The starting design is a 92-residue minibinder that lays its first two helices against a helix-turn-helix transcriptional regulator from Zoogloea. All structures and binding outcomes described here are computed, and none has been tested by experiment.

Target: MWEDRIVCRLRNSSYRRRNGLDAAAAFGKVLRRLRRQRGLTQEQLGLESDLRRTYVSVLELGRQQPSLTTILKLAAALGEPPGALVDLAADELRRGHHKPRQS

Starting design: MSSWFEFMKEQTIRKLKRLIKSPDRDIAARFLFFTRRRFRVALEYDGKPGSEDVKKKIKEIEKYAEELKKTKDKKKMKKILRKVLKIVKSLS

Folding the sequences together gives this model.
Amino acid sequence: MWEDRIVCRLRNSSYRRRNGLDAAAAFGKVLRRLRRQRGLTQEQLGLESDLRRTYVSVLELGRQQPSLTTILKLAAALGEPPGALVDLAADELRRGHHKPRQS
Amino acid sequence: MSSWFEFMKEQTIRKLKRLIKSPDRDIAARFLFFTRRRFRVALEYDGKPGSEDVKKKIKEIEKYAEELKKTKDKKKMKKILRKVLKIVKSLS
Repeated sequence: MWEDRIVCRLRNSSYRRRNGLDAAAAFGKVLRRLRRQRGLTQEQLGLESDLRRTYVSVLELGRQQPSLTTILKLAAALGEPPGALVDLAADELRRGHHKPRQS
Repeated sequence: MSSWFEFMKEQTIRKLKRLIKSPDRDIAARFLFFTRRRFRVALEYDGKPGSEDVKKKIKEIEKYAEELKKTKDKKKMKKILRKVLKIVKSLS
């Protein structure tokens, strides 16, 4: 019983780490890409979205999931529709689950 | 109000009030310069891309952005930003 729980926990942990494009990481990639496309620094995006630069950095690194309000403020600052960041993050997440075949 | 235009308007008003309290020429000018992009995207999302009144008001805000770049006087910056705030509040 306890070995089953340990093995399950290890498999889940190892699987997430190896395949680990989670929602926070996907959102962070999208956020960095859009910010760079607009020619904005993290500080400039933070100022325009009413967020601290360090929080923008944390989000881009995928270390925290943003609140809904934060997502909306970032979309507004980037001049995007409200769901754009979420849609693109979902696309990133799906690509991570749907790994290309090697051969 | 639940439209993306109204949300963008609310965020713009909040930022303008903060800039009026602590004006910085480069930050304020950049913020005003991007106003066209923010509201254009919001109008398109809401399905209202043809409002000529909103387009005219956005052009007026851009003129103030250019005027703001030319001044060093914080009193003048605040005066410009208060005019912009009135324009943004009138957007519909």

On the binder's first helix, W4, F7 and M8 cover a largely nonpolar target patch formed by L72, A75, A76, P81 and P82, while R14, K15 and R18 form salt bridges with target D50. On the second, I27 and R30 meet target L47 and Q44, V41 and Y45 lie along the target's G79–P82 loop, and R37 sits near the like-charged target R38. Each round makes substitutions in the best binder so far, called the template, and is compared with it.

Round 1 introduces W4Y and R37Q, and the variant is predicted to bind worse. No reliable pose emerges, so its contacts cannot be read. Tyrosine may be too small to replace a tryptophan that spans target L72, A75, A76, P81 and P82 and hydrogen-bonds to the E80 backbone.

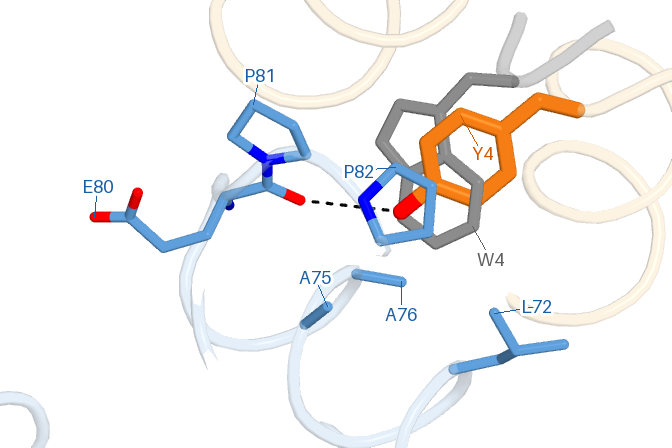
W4Y beside target L72, A75, A76 and E80–P82, with the old side chain gray, the new one orange and target residues blue. Throughout, dashed lines are the polar contacts of just the one model drawn; the text follows the consensus of the predictions, so the two can differ.

Round 2 pairs R37Q with Q11F, leaving predicted affinity about level. Binder F11 rests against target E48, A76 and A77, where glutamine only grazed K73, and Q37 removes the like-charge pairing with target R38. The template is unchanged, but the tolerance of R37Q here points to W4Y as the likelier liability in round 1.

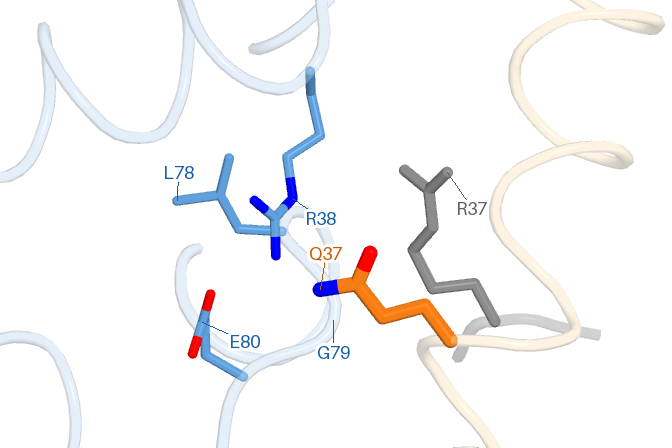
R37Q near target R38, L78, G79 and E80.

In round 3, R18K and F31S are predicted to strengthen binding greatly. Binder K18 keeps the salt bridge to target D50 and adds contact with L47. S31 hydrogen-bonds to target E48, whereas phenylalanine had no stable partner. Binder Q11 also gains hydrogen bonds to the target backbone at E48 and K73, and contact with S49. A small hydroxyl beside the carboxylate may let the helices seat better, although the two effects are not separated. This variant becomes the template.

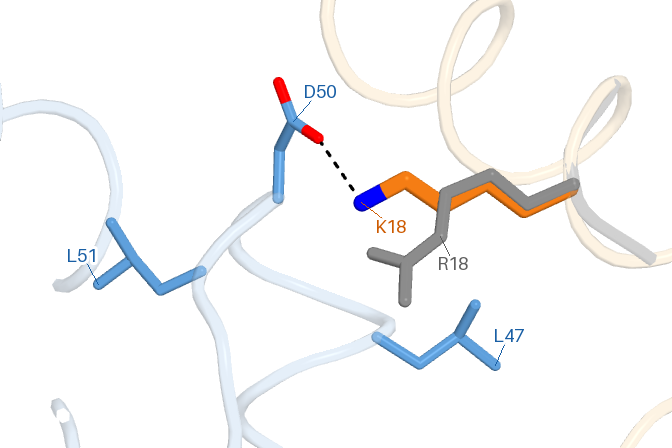
R18K with target L47, D50 and L51, the old binder superimposed on the new pose.

Round 4 tests F7M and R38F, and predicted affinity falls sharply. Binder M7 retains only target L72, losing K73 and A76. The binder's R38 had formed a salt bridge with target E48 and hydrogen bonds to the E48 and A76 backbones, which phenylalanine cannot supply; it merely contacts A76. Binder W4 also loses part of its hold. Both substitutions are discarded.

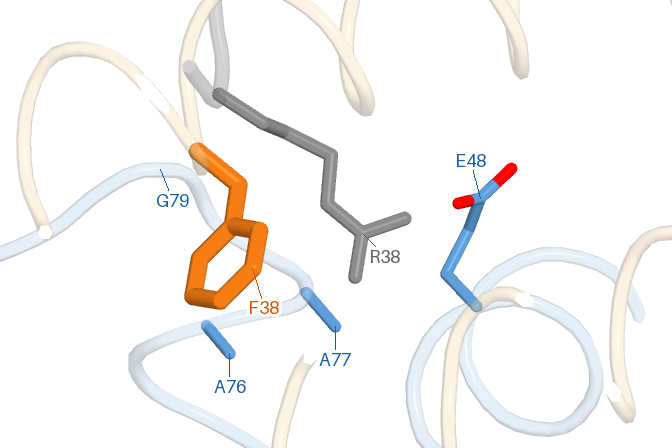
R38F among target E48, A76, A77 and G79.

S31L and Y45F, in round 5, are predicted to be severely damaging. Binder F45 still lies against target P81 and P82, but L31 cannot hydrogen-bond to E48, and the Q11 contacts gained in round 3 disappear. New contacts from binder K15 and R30 do not compensate. Position 31 is the likelier cause, since phenylalanine there also accompanied a weaker prediction. The template stays.

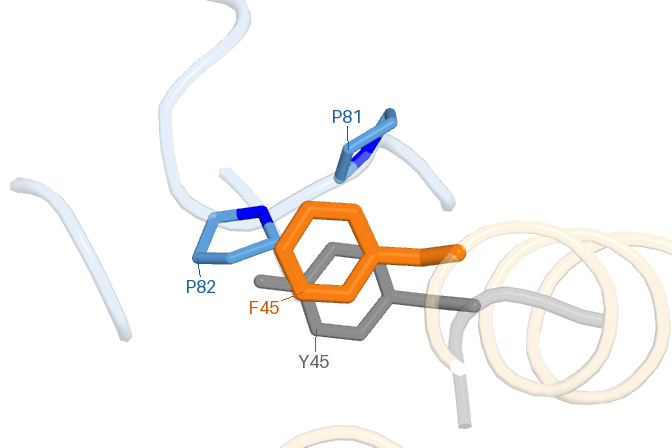
Y45F next to target P81 and P82.

With F7N and M8Y, the round 6 variant is predicted to bind much worse and is set aside. The model finds no dependable pose. Binder F7 had covered target L72, K73 and A76, and M8 had touched A76. A short polar amide and a bulkier ring plausibly fit this nonpolar surface poorly.

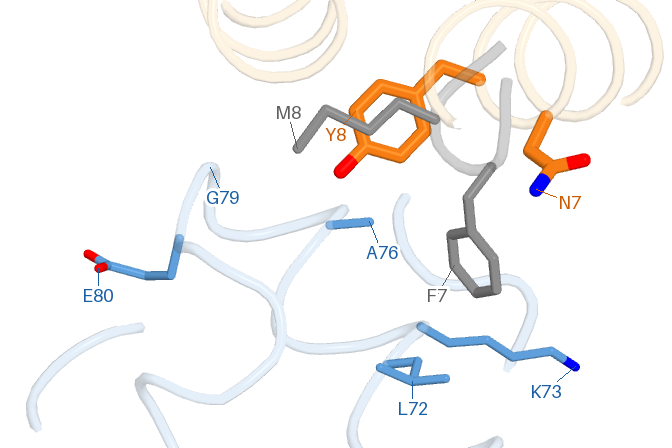
F7N and M8Y with target L72, K73, A76, G79 and E80.

Round 7 brings R14K and K15F, which together are predicted to be advantageous. Binder K14 loses arginine's salt bridge to target D50, and F15 gives up lysine's to E48 while staying against L47 and E48. The backbone of binder I27 gains a hydrogen bond to target Q44, and binder L19 leaves L47. Covering the leucine with an aromatic ring may outweigh the lost charge pairs. Both substitutions enter the template.

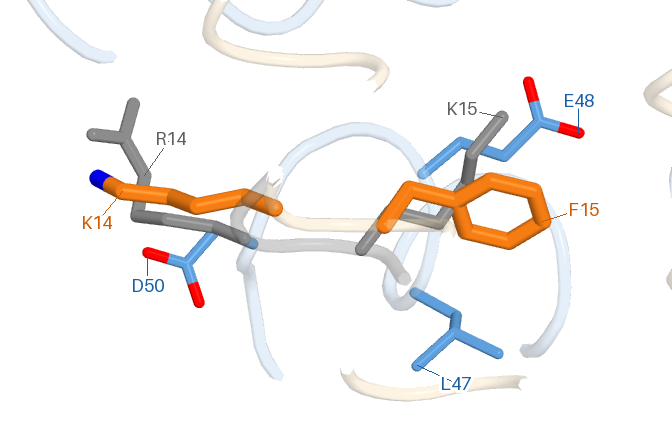
R14K and K15F facing target L47, E48 and D50.

Round 8 combines F7M with I27E and is predicted to weaken binding greatly. Binder M7 again loses target A76. E27 keeps contact with target L47 but loses both the packing and the backbone hydrogen bond with Q44, and it puts a charge beside a leucine. Either change could be responsible, and neither is kept.

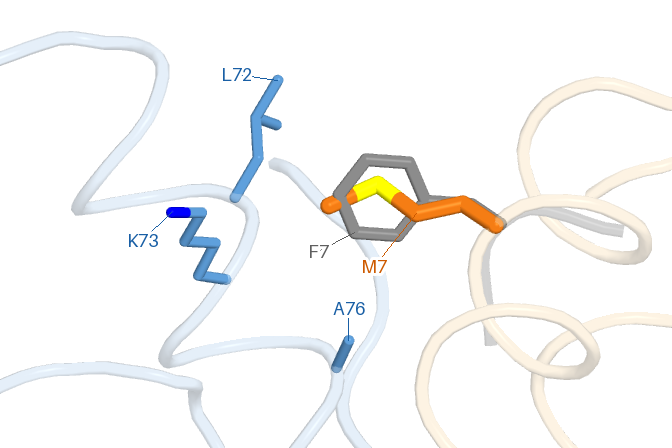
F7M beside target L72, K73 and A76.

Predicted affinity rises with R30K and R38K in round 9. Binder K30 keeps the hydrogen bond to the target G39 backbone and trades Q44 for L40. K38 stays against target G79 but loses the salt bridge to E48, while binder K14 gains one to D50. These exchanges do not clearly explain the gain. The variant becomes the template.

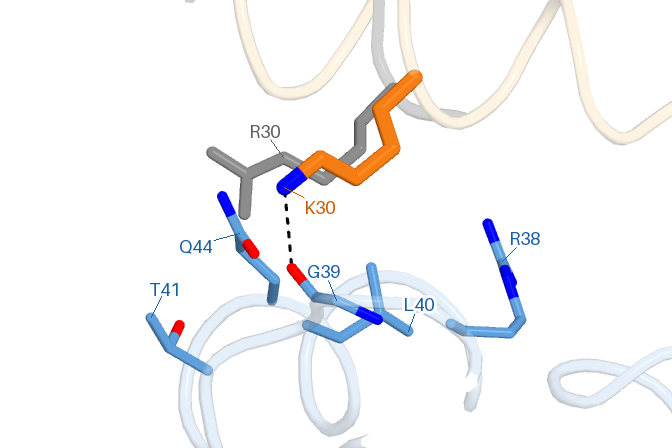
R30K near target R38, G39, L40, T41 and Q44.

In round 10, D26E and A29V are predicted to be tolerated, without benefit. The longer binder E26 reaches target Q44 with a hydrogen bond, as does K30, but I27 loses target L47, possibly offsetting this. Position 29 has no lasting target contact with either residue. The template is retained.

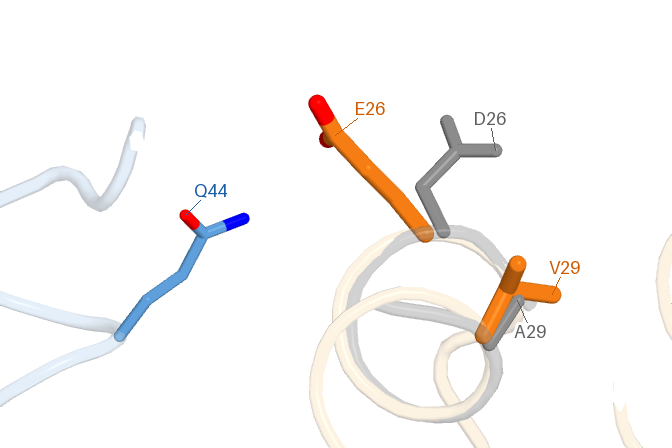
D26E and A29V, shown with target Q44.

S2D and Q11M make little difference to predicted binding in round 11 and are not adopted. Binder position 2 stays off the interface. M11 forfeits glutamine's hydrogen bonds to the target backbone but still lies against S49 and K73, suggesting that filling this space is enough.

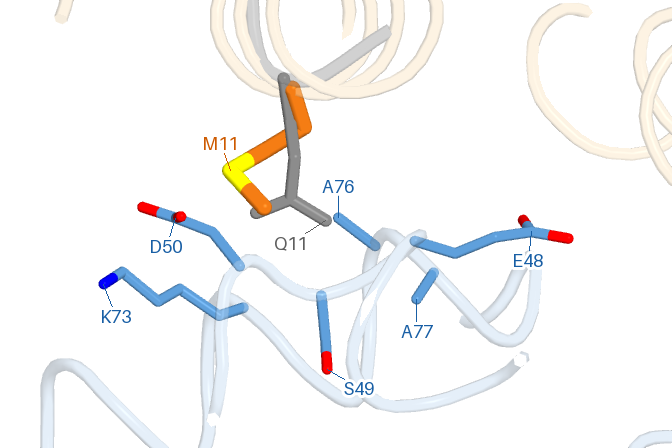
Q11M among target E48, S49, D50, K73, A76 and A77.

Round 12 applies K30R and K38V, and the result is predicted to bind far worse. Binder R30 loses lysine's hydrogen bond to target G39 and only brushes that region. V38 hardly reaches target G79, and binder Q11 loses S49. Because earlier templates accommodated R30, the short, uncharged valine is the stronger suspect. Neither substitution is carried forward.

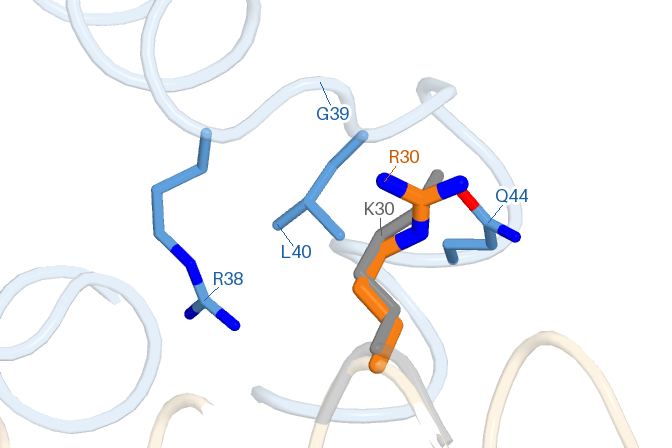
K30R near target R38, G39, L40 and Q44.

Round 13 joins Q11M to K63R, with essentially no change in predicted affinity or any change of template. Binder M11 again keeps target S49 and K73 without the hydrogen bonds, supporting the reading of round 11. Position 63, on the binder's third helix, makes no steady contact with the target.

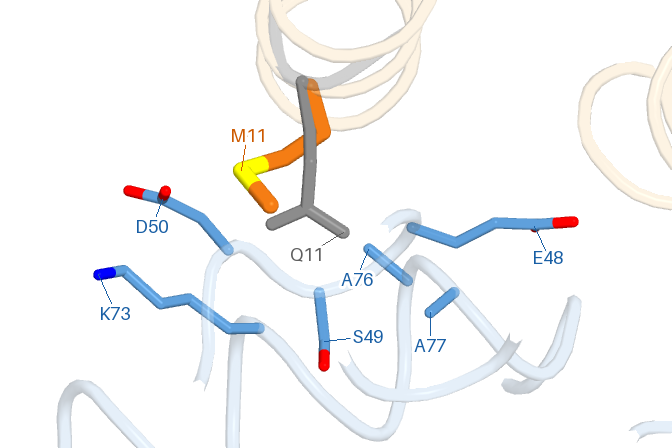
Q11M with target E48–D50, K73, A76 and A77.

F34S and Y45W are predicted to be neutral in round 14, so the template stands. Binder S34 gives up phenylalanine's contacts with target R38, L78 and G79, while W45 stays on P81 and P82 and binder K38 gains target A77. Either F34 contributes little or the other changes make up for its loss.

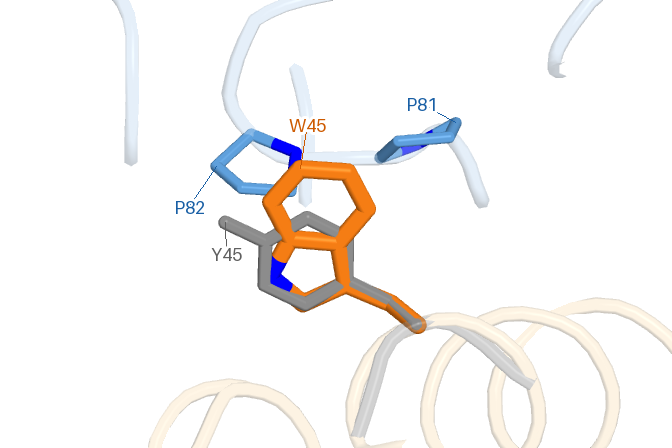
Y45W at target P81 and P82, the old binder superimposed on the new pose.

In round 15, the variant carrying I27M and R37I is predicted to bind about as well as the template and does not replace it. Binder M27 keeps target Q44 but loses L47, while binder D26 and K30 gain hydrogen bonds to Q44, perhaps in compensation. I37 only skims target G79.

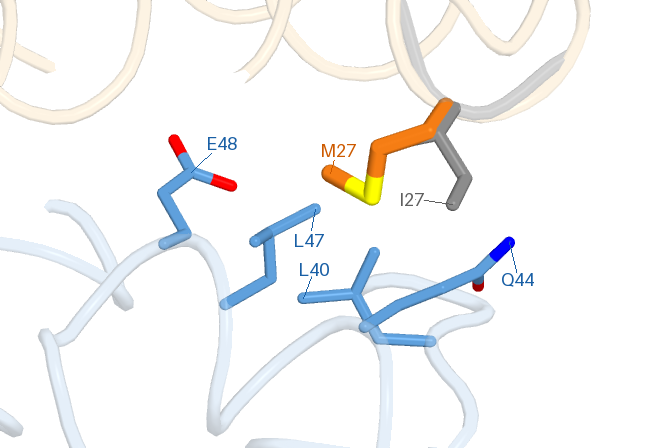
I27M near target L40, Q44, L47 and E48.

Round 16 makes W4L and K30R, a pair predicted to be strongly damaging. Binder R30 preserves lysine's contacts with target G39 and L40. L4, however, retains only target P82 from tryptophan's broad footprint and loses the hydrogen bond to E80, while binder M8 loses G79. New contacts from binder R37 and K38 do not rescue it. As in round 1, shrinking position 4 is the probable cause, and the variant is dropped.

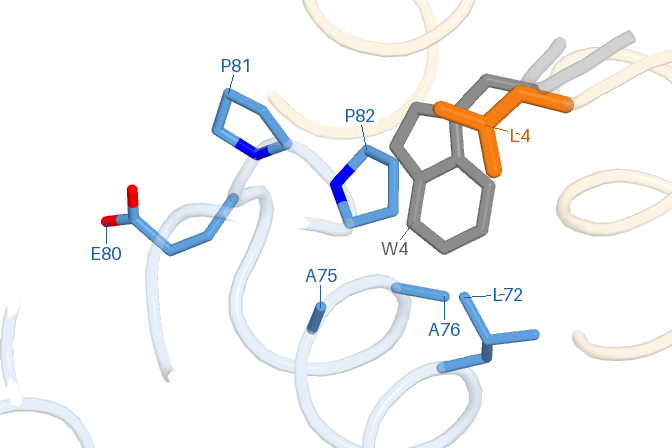
W4L beside target L72, A75, A76 and E80–P82.

The best design is therefore the round 9 template, carrying R14K, K15F, R18K, R30K, F31S and R38K. It has a confidently modelled interface and is predicted to bind far better than the starting design.

Final design: MSSWFEFMKEQTIKFLKKLIKSPDRDIAAKSLFFTRRKFRVALEYDGKPGSEDVKKKIKEIEKYAEELKKTKDKKKMKKILRKVLKIVKSLS

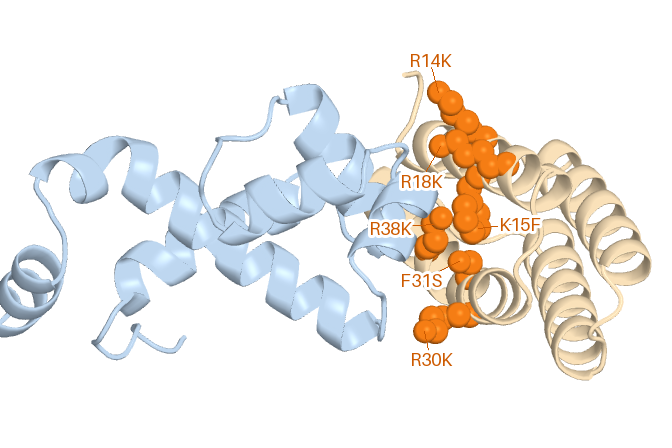
The final complex, with the target pale blue, the binder pale orange and side chains that differ from the start as orange spheres.

For this target, the predictions favor a nonpolar anchor on the patch from L72 to P82: tryptophan at binder position 4, supported by F7, M8, V41 and an aromatic residue at 45. Around target L47, E48 and D50, they favor phenylalanine at binder position 15, a small hydrogen-bonding serine at 31, lysines at 14 and 18, and a nonpolar residue at 27. Lysines at binder positions 30 and 38 suit the target loops at G39 and G79. Binder positions 11, 26, 34 and 37 appear more permissive. Because substitutions were made in pairs, individual effects remain inferences, but the predictions argue against smaller residues at 4, replacing F7, bulky hydrophobic residues at 31, a negative charge at 27 and nonpolar residues at 38.